User: The target is a 2'-5' RNA ligase from Roseivirga, possibly just one domain of it, and the binder is an antibody Fv.

Target: MISNSSIYYCLIVINPENQICQDIKAIKRSFKLKHGEYGGYGSTAHITLNREFLDGKELKKFINRLKEELSTYYTFDLHLNNYDFFFESNTFFVSIEESSHLANLQRLITTQLKMIKPISYLGRYRFSPHMTIGRTLSHRQFSEAYYEFERQVYSKKFRVNDIAILYSQIGDSHYESLYLPLKNEDWAVVY

Starting Fv: VH: QVQLQQPGAELVKPGASVRLSCKASGYTSTFSIMYWVRQRPGQGLQSIGGIIFKNGKTNFNERFKTKATLTVDKSSSIAYLQLNSLTSEDSAVYYCTRVEFKKPGTYRTYWGQGTLVTVSA VL: DIQMTQTTSSLSASLGDRVTISCRASQDVRDEVNWYQQKPDGTVKLLIYYANKLQSGVSSRFSGSGSGTDYSLTIKNLEQEDIATYFCQQHYTFPSTFGGGTKLEIK

Predicted structure:
Amino acid sequence: MISNSSIYYCLIVINPENQICQDIKAIKRSFKLKHGEYGGYGSTAHITLNREFLDGKELKKFINRLKEELSTYYTFDLHLNNYDFFFESNTFFVSIEESSHLANLQRLITTQLKMIKPISYLGRYRFSPHMTIGRTLSHRQFSEAYYEFERQVYSKKFRVNDIAILYSQIGDSHYESLYLPLKNEDWAVVY
Amino acid sequence: QVQLQQPGAELVKPGASVRLSCKASGYTSTFSIMYWVRQRPGQGLQSIGGIIFKNGKTNFNERFKTKATLTVDKSSSIAYLQLNSLTSEDSAVYYCTRVEFKKPGTYRTYWGQGTLVTVSA
Amino acid sequence: DIQMTQTTSSLSASLGDRVTISCRASQDVRDEVNWYQQKPDGTVKLLIYYANKLQSGVSSRFSGSGSGTDYSLTIKNLEQEDIATYFCQQHYTFPSTFGGGTKLEIK
Repeated sequence: MISNSSIYYCLIVINPENQICQDIKAIKRSFKLKHGEYGGYGSTAHITLNREFLDGKELKKFINRLKEELSTYYTFDLHLNNYDFFFESNTFFVSIEESSHLANLQRLITTQLKMIKPISYLGRYRFSPHMTIGRTLSHRQFSEAYYEFERQVYSKKFRVNDIAILYSQIGDSHYESLYLPLKNEDWAVVY
Repeated sequence: QVQLQQPGAELVKPGASVRLSCKASGYTSTFSIMYWVRQRPGQGLQSIGGIIFKNGKTNFNERFKTKATLTVDKSSSIAYLQLNSLTSEDSAVYYCTRVEFKKPGTYRTYWGQGTLVTVSA
Repeated sequence: DIQMTQTTSSLSASLGDRVTISCRASQDVRDEVNWYQQKPDGTVKLLIYYANKLQSGVSSRFSGSGSGTDYSLTIKNLEQEDIATYFCQQHYTFPSTFGGGTKLEIK
């Protein structure tokens, strides 16, 4: 349960389907065996939409606002399309094909965060959609990832049916997950 | 087999900008990063930043983010370091150094001879 | 930033000697340490990479060792051409950082 007086670190994410999670896990295991320990090995595949520090009262407000907004936001597909790299942070990731639906969803979430009072030690979140395989890689690890993967092909589509809010109290390593569904499309018969 | 050619010296006035070149010969590597390093008189080496030759993406030492700009010209195999708003504290030898991976697990660096930049009225 | 410390700034030795130059990192750098020779004319040459791997074309008189935070360069059978400044570099995290150097002189 969310306590009004507690402070939470909150991540708002899209989780891909299980097969994509297993694909990423396999890459992570192979990479660790070849190149040693690295940042992000232990995390589950996801797309981060935003993050913030919120007390429990504001987190509850955010959840309620987002439930309402998502009730009219239709589900959509995303296409994962090969690998790419952020040189500034030595990050190796799976790229996401541009999607107006994803961009609009991220903007919606950011707008709802602005309507509450965060305890913000974090600057504005710069959204560059990606699915991390490794972050804060050493120069060796980054160079090896680049050499091995920059021309490799990975192509998968999946349906975004919900988003997750992952939250953890300050000082706690355990995250709670709350899933917020998007609106399913009503199918219609066209003659 | 990679050779890095730099001009030997540049004399510039305070407040001006200078663009230093580093020409790579033997450019056929599938992956390389050009780093820039400076050495002020009587001092150790400082990393400035790096640029991936293939795509022009850069990474900067925070101390140099506003001082330096890195670019590449892929067609001529030249990397450039532009230094802005020069002061006497920028007088140094500026080295380009290229990091390459020929095979998985192999690692090579090549250094230019350095360019002596002198900032003087 | 990771600090690389070479506590010996200069070293004098005789031809044929064996010398060892030490380098300490402020944190574990997972063997991502390079050793360089800088000749008096400013020319810089890679000797050792990944802590202990000899660069192609470099004399086997040079060797590297160490792990974690403590690394060293050993030069055996010193020759006149070894007059230079030797420095370590961590290439584990950006910005890459260098030791202050150890100037080697031969009597």

Where is the site?

Advisor: It centers on a helix spanning target His139 to Tyr147, with nearby loops contributing Glu37, Phe87, Glu88, Ser138, Glu150 and Arg151. Numbering is sequential along each chain, and binder residues carry a VH or VL label. All structures and binding changes here are computed, and none is confirmed by measurement.

User: I'm considering VH Thr106 to Ile with VL His91 to Thr. Does it bind better or worse than the starting parent?

Advisor: Worse; predicted binding drops. VL His91 in CDR-L3 lies against target His139, while VH Thr106 in CDR-H3 has no stable contact. The mutant cannot be placed confidently, so the cause is unclear.

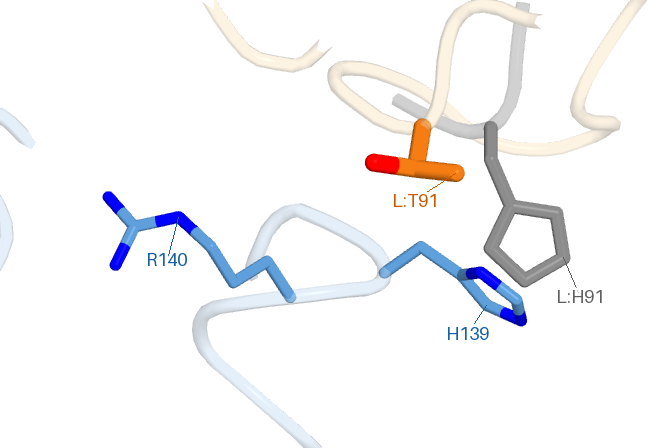
VL His91 to Thr near target His139 and Arg140, with the old side chain gray, the new one orange and target residues blue. These views use one predicted model apiece and draw its polar contacts as dashes; only those that persist from model to model count as bonds in the text.

User: How does VH Thr30 to Arg with VH Phe31 to Leu stack up?

Advisor: Behind the parent, as predicted. In CDR-H1, VH Thr30 grazes target Tyr147 and Arg151, and VH Phe31 rests on Ser143 and Tyr146. No reliable pose shows what their replacements do.

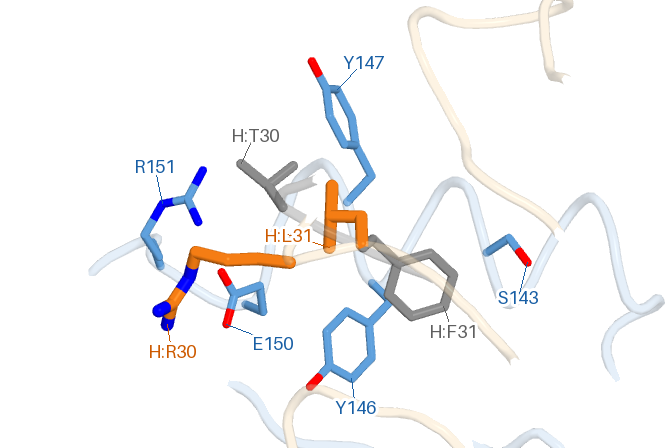
VH Thr30 to Arg and Phe31 to Leu, overlaid on the parent's pose, near target Tyr146 and Arg151.

User: Following VH Thr30 to Arg and VH Phe53 to Thr, how does binding compare?

Advisor: It is predicted to improve, making this the parent. VH Arg30 packs against target Arg151, which threonine only brushed. Arginines can stack despite their like charges, so the longer reach may help. VH position 53 in CDR-H2 has no steady contact either way, but neither change is isolated.

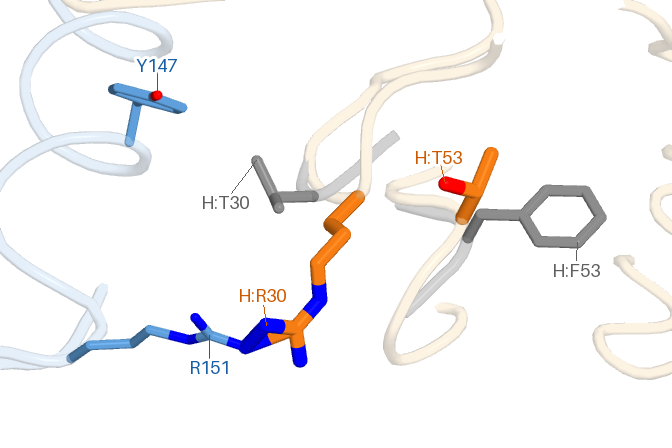
VH Thr30 to Arg and Phe53 to Thr, with target Tyr147 and Arg151.

User: Is VH Ile52 to Ser with VH Thr106 to Asp better or worse?

Advisor: Far worse in the prediction, with no dependable pose. VH Ile52 in CDR-H2 sits against target Phe87, Phe142 and Tyr146, an aromatic patch that a small polar serine probably covers poorly. The added charge at VH 106, previously out of contact, could also matter.

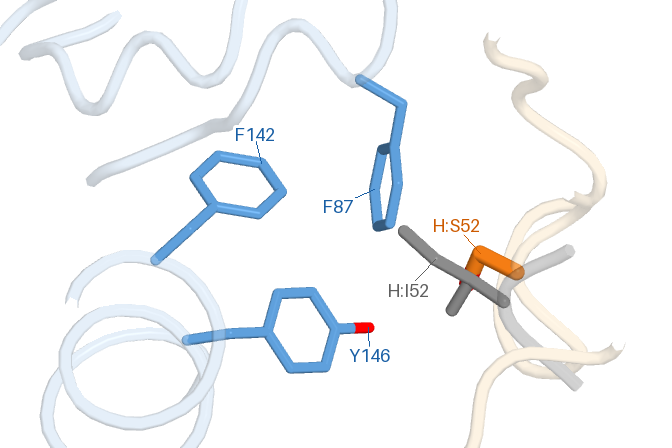
VH Ile52 to Ser beside target Phe87, Phe142 and Tyr146.

User: Where does VH Ile52 to Tyr with VH Asn59 to Phe stand?

Advisor: Behind in computed binding. VH Tyr52 keeps target Phe87 and Phe142 and hydrogen-bonds to Asn90, but leaves Tyr146. VH Phe59 touches His139, giving up asparagine's packing on Phe87 and Glu88 and its hydrogen bond to the Phe87 backbone. VH Ile33 also loses Phe87, and VH Lys54 trades its Glu150 salt bridge for packing on Tyr146. The two rings seem to disturb more than they add.

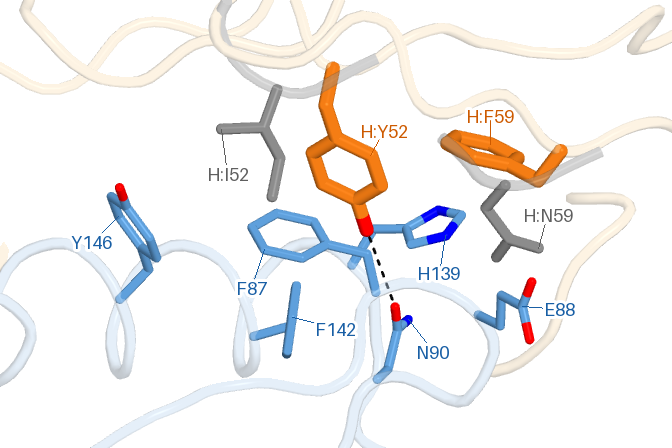
VH Ile52 to Tyr and Asn59 to Phe around target Phe87, Asn90 and His139.

User: What follows from VL Arg30 to Pro and VL Thr93 to Ser?

Advisor: Much weaker predicted binding, without a trustworthy pose. VL Arg30 lies against target Glu37, while VL Thr93 only skims His139. Proline removes a positive charge beside an acid and may distort CDR-L1.

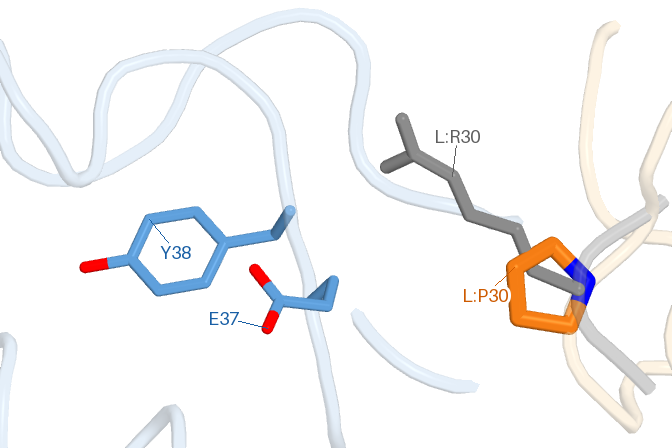
VL Arg30 to Pro, overlaid on the parent's pose, near target Glu37 and Tyr38.

User: Would VH Phe31 to Leu with VL His91 to Thr bind better or worse?

Advisor: Better, by prediction, and both carry forward. VH Leu31 touches target Ser143 and Tyr146, where this parent's phenylalanine reaches only Tyr146. VL Thr91 retains the packing and backbone hydrogen bond with His139. VH Phe101 gains His139, although VL Phe94 loses it, VH Ile52 loses Phe142 and Tyr146, and VL Lys53 nears the like-charged Arg140. Smaller side chains may let the helix settle differently. Both changes appeared in losing mutants, so context evidently matters.

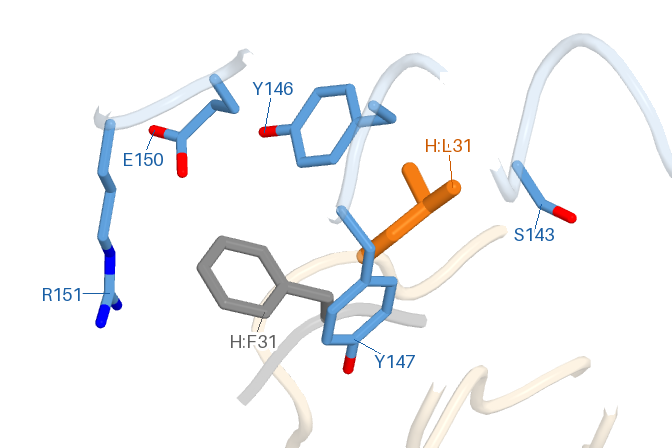
VH Phe31 to Leu near target Ser143 and Tyr146.

User: How do VH Lys54 to Gly, VL Arg30 to Glu and VL Thr91 to Trp stack up together?

Advisor: Far behind in the modelling, with no convincing pose. Glycine removes the salt bridge to target Glu150, glutamate puts an acid near Glu37, and tryptophan may crowd His139. Any of these could contribute.

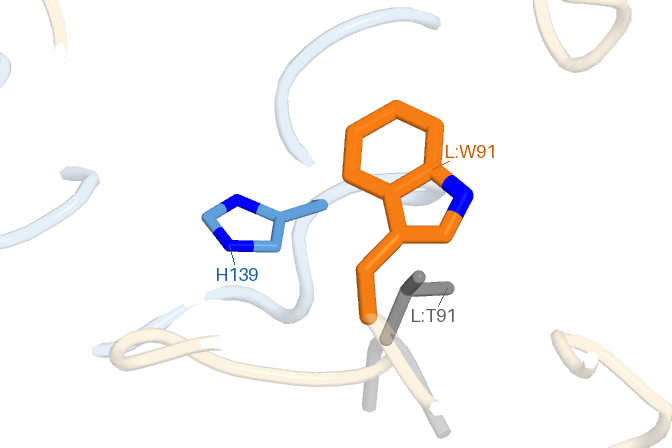
VL Thr91 to Trp beside target His139.

User: After VH Leu31 to Arg and VL Arg30 to Leu, how does it compare?

Advisor: It is expected to bind much worse, and its placement is uncertain. VH Leu31's snug contact with target Ser143 and Tyr146 may not suit a long, charged side chain. VL Arg30 only brushes His35 to Glu37 in this parent, though its charge could still help.

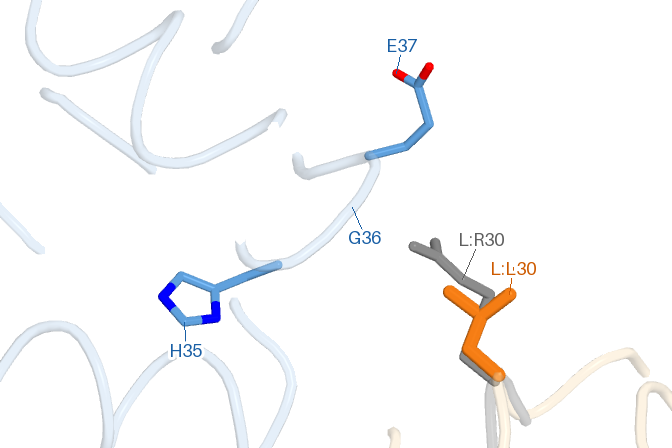
VL Arg30 to Leu, overlaid on the parent's pose, near target His35, Gly36 and Glu37.

User: Better or worse with VH Arg30 to Thr, VH Phe101 to Tyr and VL Lys53 to Arg?

Advisor: Far worse, as computed, with no settled pose. In this parent, VH Arg30 salt-bridges target Glu150, hydrogen-bonds to the Tyr147 backbone and packs on Tyr147 and Arg151. Threonine is probably too short for that. Tyrosine adds a hydroxyl where VH Phe101 meets His139 and Ser143, and VL 53 stays positive beside Arg140.

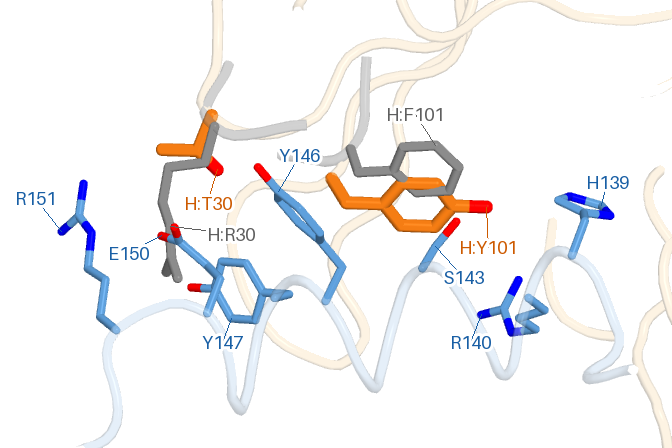
VH Arg30 to Thr and Phe101 to Tyr, with target His139, Ser143, Tyr147 and Glu150.

User: Where do VH Arg30 to Lys, VH Leu31 to His and VL Tyr92 to Asp leave it?

Advisor: Far behind on predicted binding. VH Lys30 holds none of arginine's contacts, suggesting that charge alone is insufficient. VH His31 keeps target Tyr146 but swaps Ser143 for Arg151, and VL Asp92 merely grazes Ser138, where tyrosine packed. Despite some new packing elsewhere, VH Phe101 loses His139 and VL Glu32 loses its bond to the Arg140 backbone.

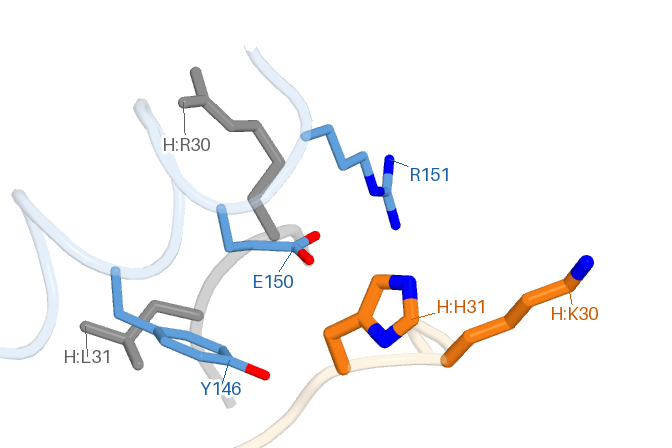
VH Arg30 to Lys and Leu31 to His, with the parent overlaid on the new pose, near target Tyr146, Glu150 and Arg151.

User: How is binding following VH Arg30 to Tyr and VH Ile33 to Leu?

Advisor: Much weaker than the parent's in the prediction, with no clear pose. Tyrosine cannot form the salt bridge to target Glu150, and leucine's different branching may alter how VH 33 fits against Phe87.

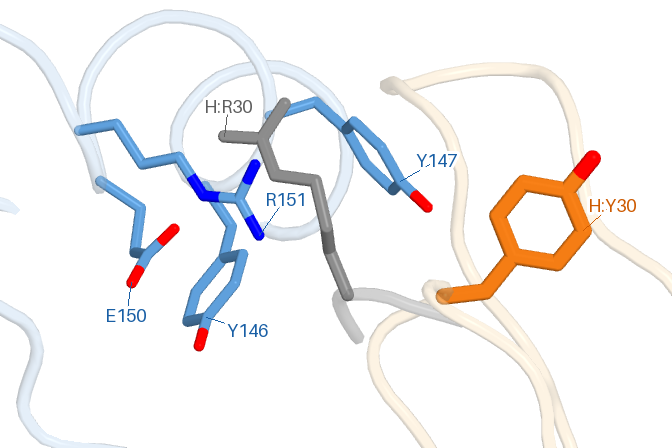
VH Arg30 to Tyr, overlaid on the parent's pose, near target Tyr147, Glu150 and Arg151.

User: Does VH Arg30 to Thr with VH Phe101 to Pro help or hurt?

Advisor: Predicted binding drops sharply, and the pose is unresolved. Besides giving up arginine's network, this removes the ring resting on target His139 and Ser143, and proline may reshape CDR-H3.

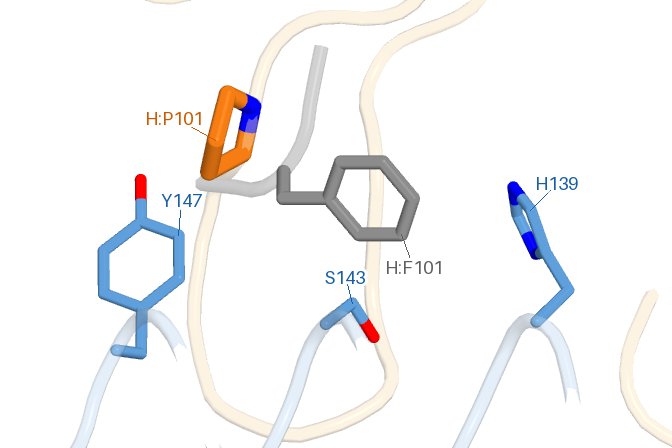
VH Phe101 to Pro, overlaid on the parent's pose, near target His139, Ser143 and Tyr147.

User: How do VH Arg30 to Thr, VH Lys54 to Ser and VH Thr109 to Val fare?

Advisor: They are modelled far behind, without a credible pose. Both salt-bridge partners of target Glu150 disappear, a likelier cause than the change at VH 109, which has no regular target contact.

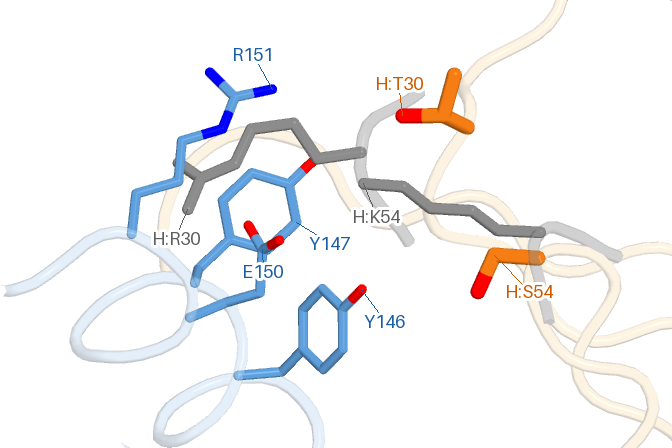
VH Arg30 to Thr and Lys54 to Ser, overlaid on the parent's pose, near target Glu150 and Arg151.

User: With VH Lys102 to Pro, VH Thr106 to Ile and VH Thr109 to Val, how does it compare?

Advisor: It is predicted to bind better and becomes the parent. The contacts don't explain why: VH 102 skims target Tyr147 before and after, while VH 106 and 109 still lack steady contacts. Proline might stiffen CDR-H3 in a useful shape, but the three changes cannot be separated.

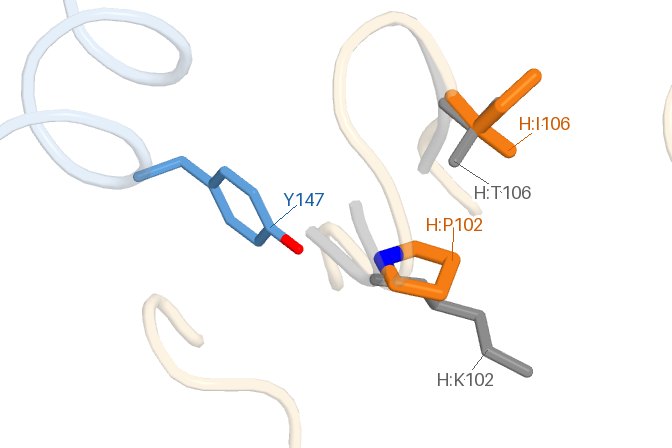
VH Lys102 to Pro and Thr106 to Ile, with target Tyr147.

User: Is VH Thr58 to Phe with VL Glu32 to Trp better or worse?

Advisor: Far worse by computation, with no firm pose. VL Glu32 hydrogen-bonds to target Ser138 and the Arg140 backbone and packs against Arg140, a polar role tryptophan is unlikely to fill. VH Thr58 only brushes Phe87 and Glu88, so the effect of a ring there is unclear.

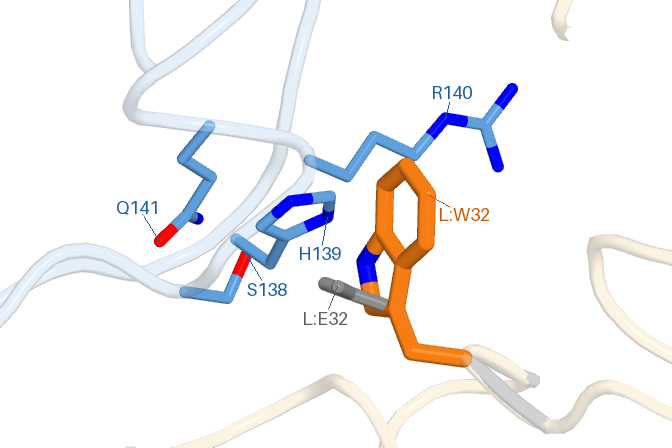
VL Glu32 to Trp, overlaid on the parent's pose, near target Ser138 and Arg140.

User: How does VH Ser32 to Thr with VL Phe94 to Leu stack up?

Advisor: Roughly level in the prediction, so the parent stays. VH 32 remains without steady contact. VL Leu94 reaches target Ser89 and Asn90, which phenylalanine does not, but with no evident benefit.

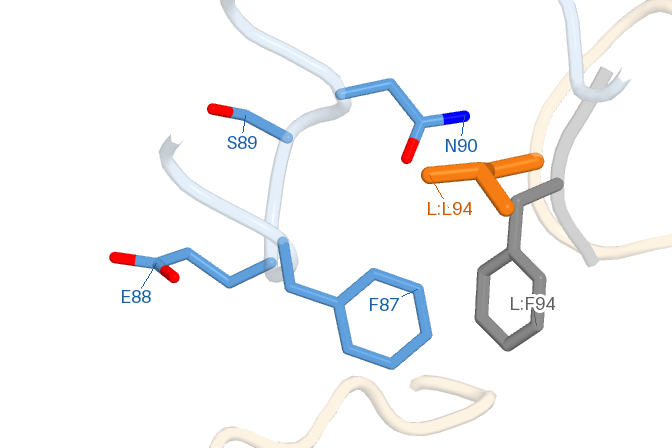
VL Phe94 to Leu near target Ser89 and Asn90.

User: Which design is best overall?

Advisor: The one carrying VH Arg30, Leu31, Thr53, Pro102, Ile106 and Val109, plus VL Thr91. It is predicted to bind far better than the start, with moderate confidence in the interface.

Its sequence: VH: QVQLQQPGAELVKPGASVRLSCKASGYTSRLSIMYWVRQRPGQGLQSIGGIITKNGKTNFNERFKTKATLTVDKSSSIAYLQLNSLTSEDSAVYYCTRVEFPKPGIYRVYWGQGTLVTVSA VL: DIQMTQTTSSLSASLGDRVTISCRASQDVRDEVNWYQQKPDGTVKLLIYYANKLQSGVSSRFSGSGSGTDYSLTIKNLEQEDIATYFCQQTYTFPSTFGGGTKLEIK

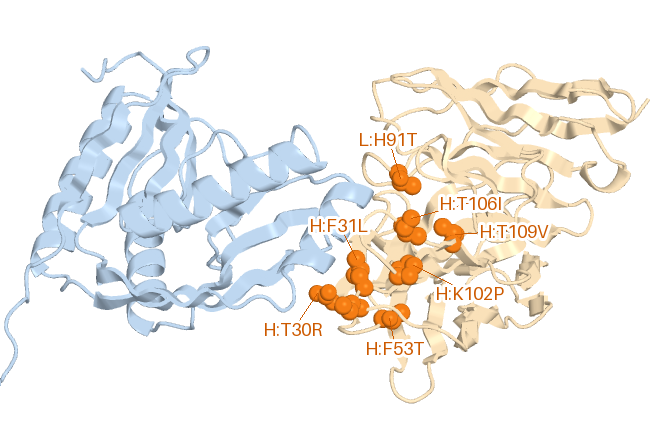
The final complex, with the target pale blue, the binder pale orange and side chains that differ from the start as orange spheres.

User: What does this target want from a binder?

Advisor: The predictions favor arginine at VH 30, spanning target Tyr147, Glu150 and Arg151. Every mutant replacing it falls far behind, though always with other changes. They also favor hydrophobic packing from VH Leu31 on Ser143 and Tyr146, VH Ile33 and Ile52 on Phe87, and VH Phe101 on His139 and Ser143.

Polar partners complete the modelled interface: VH Asn59 for the Phe87 backbone, VH Tyr35 and a compact VL Thr91 for His139, VL Glu32 for Ser138 and Arg140, and VL Arg30 near Glu37. VL Tyr92 supplies a ring against Ser138.

The predictions disfavor mutants that strip positive charge from around Glu150, put polar side chains at VH 31 or 52, or add bulky rings at VH 52, VH 59, VL 32 or VL 91. Since no change is tested alone, these preferences are inferred from combinations.